Designing an antibody Fv against an ABM domain-containing protein

The target, an ABM domain-containing protein from Nitrososphaeria: MKKNLTHIRFVKHNRVYYQKQAKRAEAVKLLLEFFSRIEGKVKGMRGYAIMDGIEDQEYESIILTFWENKEDMDTFYKPDNKLLTDLVERLKPLFEQMPRRESYSMIEFKV

The starting Fv: VH: QVQLQESGPGLVAPSQSLSITCTVSGFTFKRYTDNWVRQPPGKGLEWLGMIQDNGKISYNSALKSRLSISKDNSKSQVFLKMNSLHTDDTARYYCARFASFKKHYWGQGTTLTVSS VL: DIVLTQSPASLSASVGETVTITCRASGNIAGFLAWYQQKQGKSPQLLVYYASKLADGVPSRFSGSGSGTQYSLKINSLQPEDFGSYYCQHLTDTSLTFGGGTKLEIK

Predicted structure:
Amino acid sequence: MKKNLTHIRFVKHNRVYYQKQAKRAEAVKLLLEFFSRIEGKVKGMRGYAIMDGIEDQEYESIILTFWENKEDMDTFYKPDNKLLTDLVERLKPLFEQMPRRESYSMIEFKV
Amino acid sequence: QVQLQESGPGLVAPSQSLSITCTVSGFTFKRYTDNWVRQPPGKGLEWLGMIQDNGKISYNSALKSRLSISKDNSKSQVFLKMNSLHTDDTARYYCARFASFKKHYWGQGTTLTVSS
Amino acid sequence: DIVLTQSPASLSASVGETVTITCRASGNIAGFLAWYQQKQGKSPQLLVYYASKLADGVPSRFSGSGSGTQYSLKINSLQPEDFGSYYCQHLTDTSLTFGGGTKLEIK
Repeated sequence: MKKNLTHIRFVKHNRVYYQKQAKRAEAVKLLLEFFSRIEGKVKGMRGYAIMDGIEDQEYESIILTFWENKEDMDTFYKPDNKLLTDLVERLKPLFEQMPRRESYSMIEFKV
Repeated sequence: QVQLQESGPGLVAPSQSLSITCTVSGFTFKRYTDNWVRQPPGKGLEWLGMIQDNGKISYNSALKSRLSISKDNSKSQVFLKMNSLHTDDTARYYCARFASFKKHYWGQGTTLTVSS
Repeated sequence: DIVLTQSPASLSASVGETVTITCRASGNIAGFLAWYQQKQGKSPQLLVYYASKLADGVPSRFSGSGSGTQYSLKINSLQPEDFGSYYCQHLTDTSLTFGGGTKLEIK
């Protein structure tokens, strides 16, 4: 993440809705396992963030993936990408609603 | 109780435009998607488009050039507009709110007849 | 976009029989499939979500199954109130797709 901060140009925002707090906890475990397994193996991916909602959003999470270019981001999220669809099949029993995905262009990222 | 009710013109001439209003009452969930679906007489269900609680809109690609969906949160209303009507647009038009995979709320539908 | 191909288009069966309706998706939908029942002159009603979970109040003679691209709805021991139309349905954050429907007629 730190080495590539200047190379983040695009962000995929994934909002996920869980049935309850315990299901969100299960999902976070699966997501951490997934990102650990794919580390350094996805072209164009510069990092990720997993954020749990607080207060009146306690059954929600946001997963950000950070990308150098739009083309590699779009390729990862294609419906025929088995790597991602296998993850979604494992997470599916935990969801309350269909996840929502949005794409963003990074204007500035400063730490 | 969550209730959805469609209101539309009933009979419209070809080449004119359709406007249908869906009025939602009762408790609503924070996250939901409102859908427009039509059903020609004796035929199946056809999705027209959706609008999310955050205002994001998606359309059936085959009909996108003729469709417009909008909403007014202050009145709890969702709107469908369809331009350049044809006789094969004759159908029952439904609005439906989906709050989760198992919480689906449908209106009764309103019939549109397109006839010269 | 995902296309759902439903079969058969129509089906006749007697009370007490068991029937199966199938739905094939043009791509992997990971079990995000619902089944609806629609009786004549009424709005569609949810029967099954997540491919296999029964909606509230749905009799246990209904069951859904499948994964990937292949799904089915089974109705055991048909009752007179089961006739009508059945639709499979897939929902994403940007689309809603219905199968072509199956008209179930009781002999």

The target site spans a helix (Thr85 to Pro93), the following loop (Phe95 to Pro99) and strands bearing Tyr17, Glu60 and Arg100 to Glu102. Antibody residues are marked VH or VL and numbered sequentially along each chain; unmarked residues are the target's. Every structure and outcome here is predicted, not measured. The starting Fv, our first running best, has no reliable placement on the target.

1. With no dependable contacts to go on, what should we expect from VH R31N, VL A30W and VL D93Q? Result: A predicted loss. Removing two charges and adding a bulky ring leaves the placement uncertain, so no contact explains it.

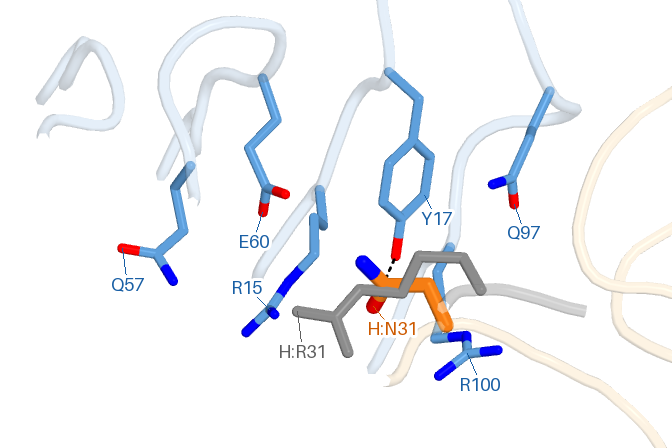
VH R31N near target Tyr17, Glu60 and Gln97, with the old side chain gray, the new one orange and target residues blue. Each close-up shows one of several predicted models, with close polar atoms joined by dashes; only those that persist from model to model count as bonds in the text.

2. What about VH K56R, which keeps a positive charge, with VH F101I, which trades a ring for a branched chain? Result: The pair is predicted to weaken binding. The Fv still finds no settled position.

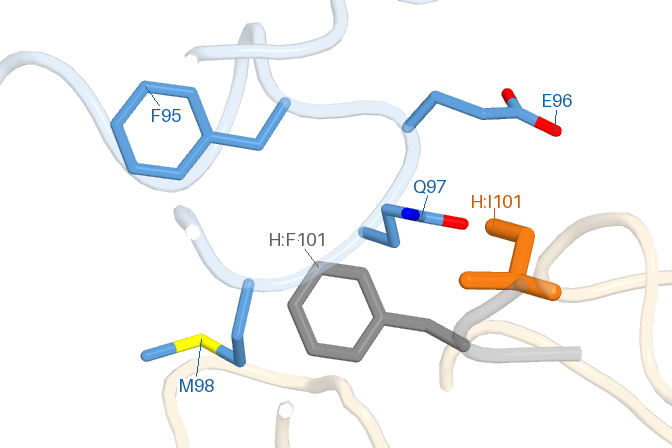
VH F101I beside target Phe95 to Met98.

3. How does a smaller, more polar ring fare, as VH F101H alone? Result: It is predicted to be deleterious, with no trustworthy structure to say why.

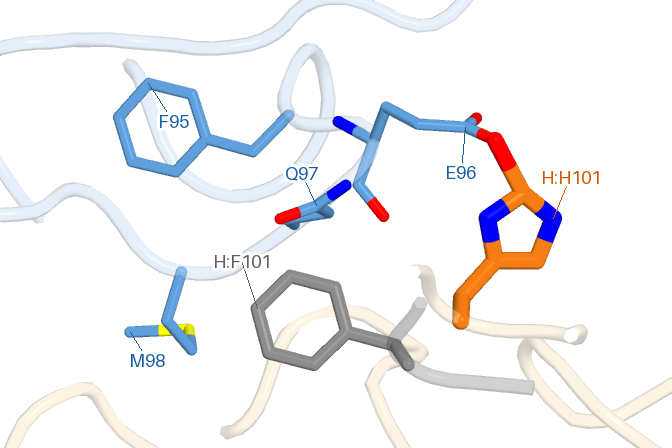
VH F101H beside target Phe95 to Met98.

4. What if VH Y32K replaces a CDR-H1 ring with a flexible, positive side chain? Result: The Fv is less likely to bind, by the model. Its contacts remain unresolved.

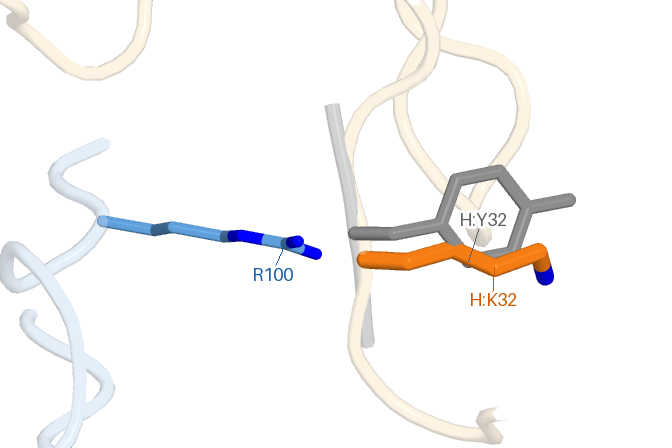
VH Y32K near target Arg100.

5. What happens when two charge-preserving changes, VH R31K and VH K103R, accompany VH F101I? Result: The set is predicted to be harmful, again without an interpretable interface. The starting Fv remains the running best.

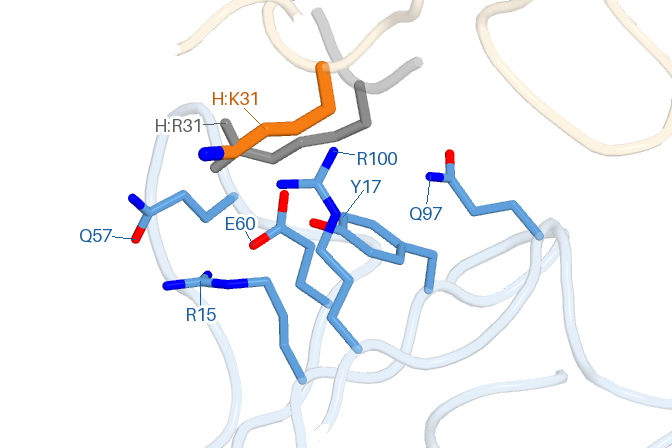
VH R31K near target Tyr17, Glu60 and Gln97.

6. What do two extra methyl groups in CDR-L1 do, as VL A30V? Result: A large predicted gain, and a new running best. The Fv now docks with confidence, VL Val30 resting against Thr85, Val88 and Glu89 while its backbone hydrogen-bonds to Lys92. A compact, branched side chain probably fits this helix surface well enough to anchor the loop.

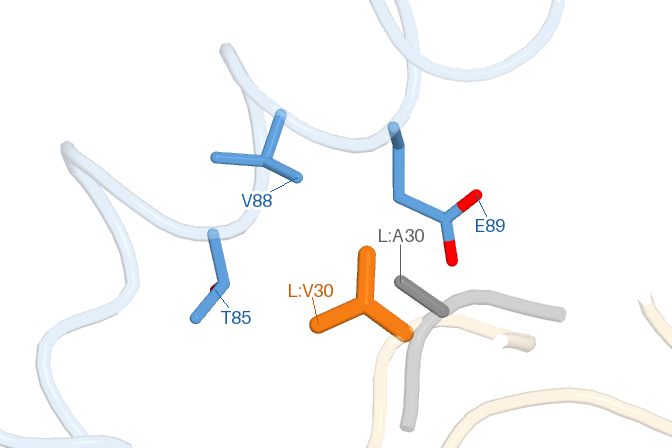
VL A30V with target Thr85, Val88 and Glu89.

7. VH Phe101 lies along Glu96, Gln97 and Met98, sharing a backbone hydrogen bond with Glu96. VL Tyr50 leans on Lys92 and hydrogen-bonds to the backbones of Lys92 and Phe95. What follows from VH F101I with VL Y50I? Result: The pair is predicted to strengthen binding and is kept. VH Ile101 retains those contacts and adds Phe95, VL Ile50 touches Lys92 without the hydrogen bonds, and VL Leu91 now meets target Met98. Smaller side chains may allow closer seating, though neither change can be credited alone.

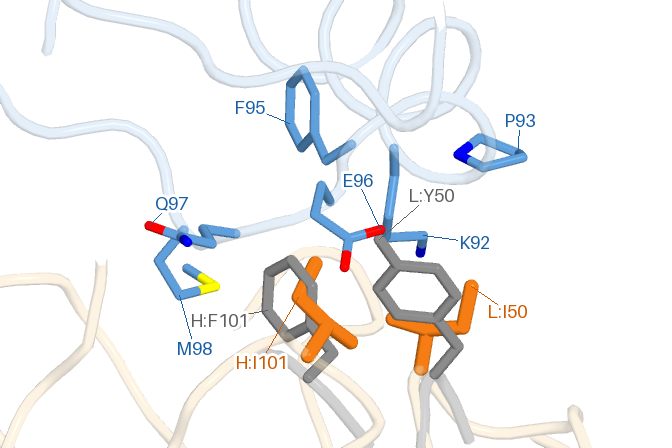
VH F101I and VL Y50I with target Lys92, Pro93 and Phe95 to Met98.

8. VH Ile101 now lines the target loop, while VL Gly31 only grazes Glu89 and Lys92. How do VH I101V and VL G31H fare? Result: A large predicted loss. The model can no longer place the Fv reliably. Valine may reach too little of the loop, or histidine may crowd the helix; this trial cannot separate them.

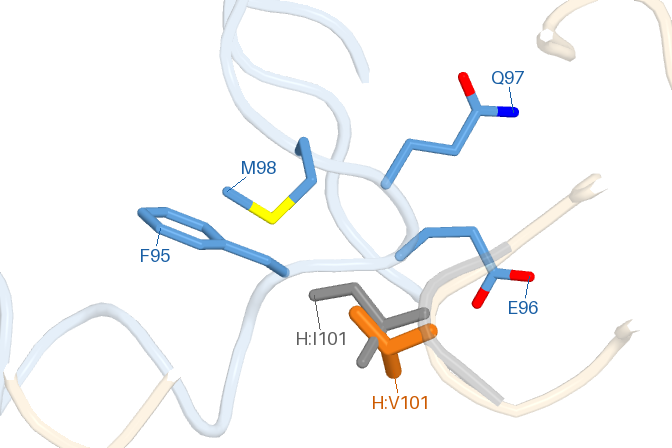
VH I101V laid onto the earlier design's pose, with target Phe95 to Met98.

9. VH Arg31 contacts Tyr17, forms a salt bridge with Glu60 and bonds through its backbone to Gln97, but sits near the like charges of Arg15 and Arg100. What does VH R31Y do? Result: It is predicted to be neutral and is not kept. Tyrosine lies against Tyr17 and Gln97 and hydrogen-bonds to Glu60, while VH Lys103 gains a salt bridge with Glu96. These contacts and reduced repulsion plausibly offset what is lost.

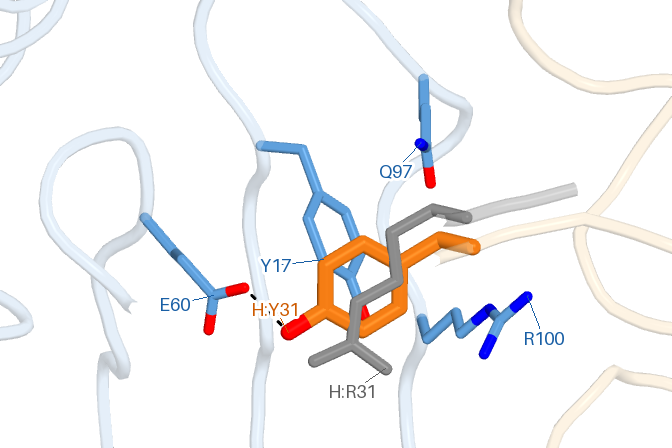
VH R31Y with target Tyr17, Glu60, Gln97 and Arg100.

10. VH Thr33 scarcely reaches Arg100, VH Phe98 has no lasting target contact, and VL Leu91 rests on target Met98. What comes of VH T33F, VH F98M and VL L91S? Result: Together they are predicted to be beneficial, and all join the running best. VH Phe33 covers Gln97, Met98 and Arg100, the backbone of VH Met98 bonds to Gln97, and VH Gln52 gains a hydrogen bond to Arg100. VL Ser91 only brushes target Met98, and VH Tyr32 and VH Ala99 lose backbone bonds. The new ring's packing may outweigh these losses, but its effect is not isolated.

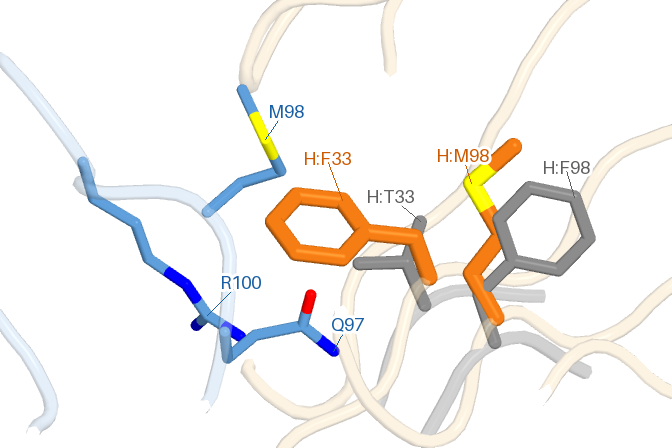
VH T33F and VH F98M with target Gln97, Met98 and Arg100.

11. VH Tyr32 skims Gln97 and Arg100, VH Met98 bonds to Gln97, and VL Val30 sits on the helix. What if all grow, through VH Y32W, VH M98Y and VL V30Y? Result: The Fv is far less likely to bind, by the model, and loses its defined placement. Crowding at VL 30 would agree with the tryptophan of trial 1, although neither ring is tested alone.

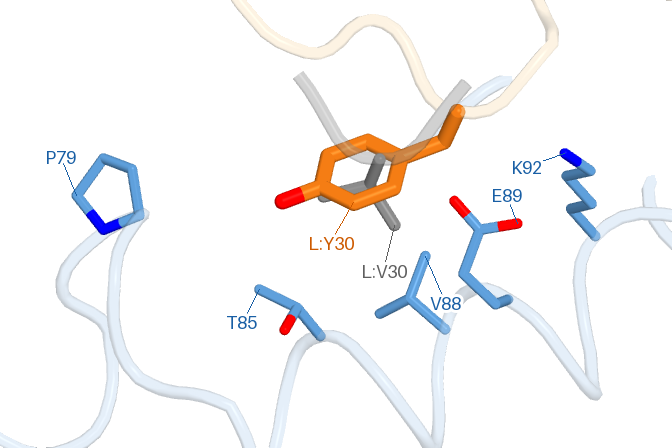
VL V30Y with target Pro79, Thr85, Val88, Glu89 and Lys92.

12. VL Gly31 makes only glancing contact with Glu89 and Lys92. What does VL G31Y do by itself? Result: It is predicted to weaken binding greatly. Tyrosine reaches Val88 and Arg101 and makes hydrogen bonds to Arg101 and Lys92, yet VL Val30 loses Glu89, VL Phe32 loses Val88 and VH Ile101 loses target Met98. The ring seems to win its contacts by displacing better ones, and bulk here could also explain trial 8.

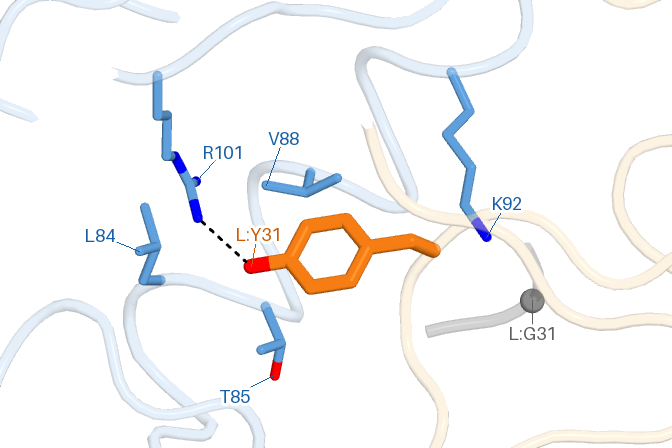
VL G31Y with target Val88, Lys92 and Arg101, the old binder laid onto the new pose.

13. VH Asp53 pairs with Arg100, VL Val30 rests on the helix, and VL Ser91 just reaches target Met98. What about VH D53E, VL V30I and VL S91V? Result: The set is predicted to be harmless but no improvement, so the running best stands. The salt bridge and helix contacts persist, and VL Val91 packs against target Met98. These modest changes probably preserve the chemistry that matters.

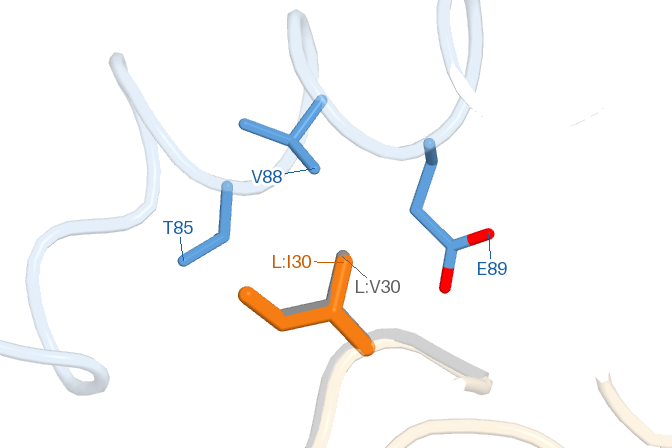
VL V30I with target Thr85, Val88 and Glu89.

14. VH Arg31 engages Tyr17, Glu60 and Gln97, VH Tyr32 skims Gln97 and Arg100, and VL Phe32 nestles among Val88, Lys92, Phe95 and Met98. How do VH R31I, VH Y32T and VL F32I fare? Result: They are predicted to be strongly deleterious. The Glu60 salt bridge disappears, VL Ile32 misses Val88 and Phe95, and VH Phe33 leaves Arg100. Since trial 9 tolerates losing that bridge, the missing VL ring is a reasonable but unproven suspect.

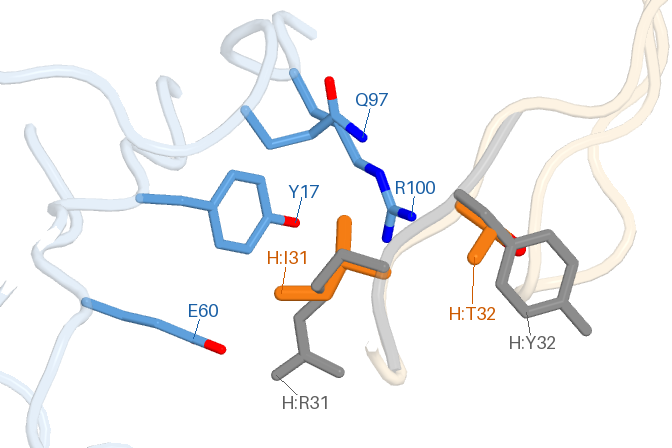
VH R31I and VH Y32T with target Tyr17, Glu60, Gln97 and Arg100.

15. VL Val30 touches Thr85, Val88 and Glu89 and bonds to Lys92. With the surrounding interface remodelled, what does the reversal VL V30A do? Result: A large predicted loss. The Fv stays docked, but alanine gives up Thr85 and the Lys92 bond, and VH contacts with the target loop rearrange. Valine apparently helps position both chains.

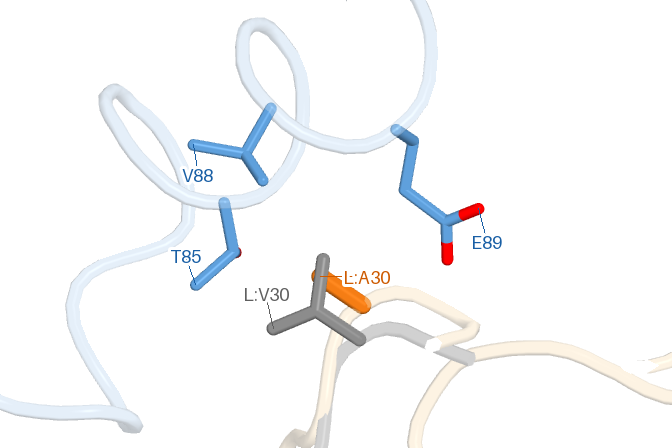
VL V30A with target Thr85, Val88 and Glu89.

The best design overall comes from trial 10 and carries VH T33F, F98M and F101I with VL A30V, Y50I and L91S: VH: QVQLQESGPGLVAPSQSLSITCTVSGFTFKRYFDNWVRQPPGKGLEWLGMIQDNGKISYNSALKSRLSISKDNSKSQVFLKMNSLHTDDTARYYCARMASIKKHYWGQGTTLTVSS VL: DIVLTQSPASLSASVGETVTITCRASGNIVGFLAWYQQKQGKSPQLLVYIASKLADGVPSRFSGSGSGTQYSLKINSLQPEDFGSYYCQHSTDTSLTFGGGTKLEIK

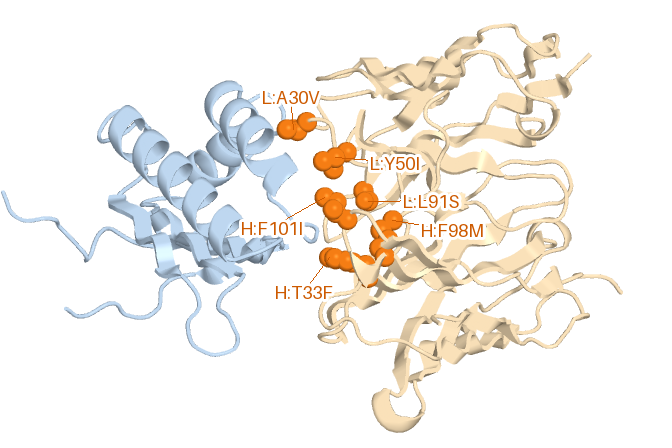
The final complex, target pale blue and Fv pale orange, with side chains that differ from the start as orange spheres.

What, then, does this target want? At the helix, the predictions favor a compact, branched hydrophobic residue at VL 30: valine has the clearest support, and isoleucine appears tolerated. Beside it, they favor glycine at VL 31 and probably phenylalanine at VL 32, bridging helix and loop.

Along the loop, the favored design uses VH Ile101 and VH Phe33 for packing, with backbone hydrogen bonds to Glu96 and Gln97, though these residues earn their places only in combination. On the strands it matches charges: VH Asp53 with Arg100, VH Lys56 with Glu102, and VH Arg31 with Glu60, where tyrosine does about as well.

The predictions argue against alanine at VL 30 and bulk at VL 31 and, less certainly, against large rings at VL 30 or removing the ring at VL 32.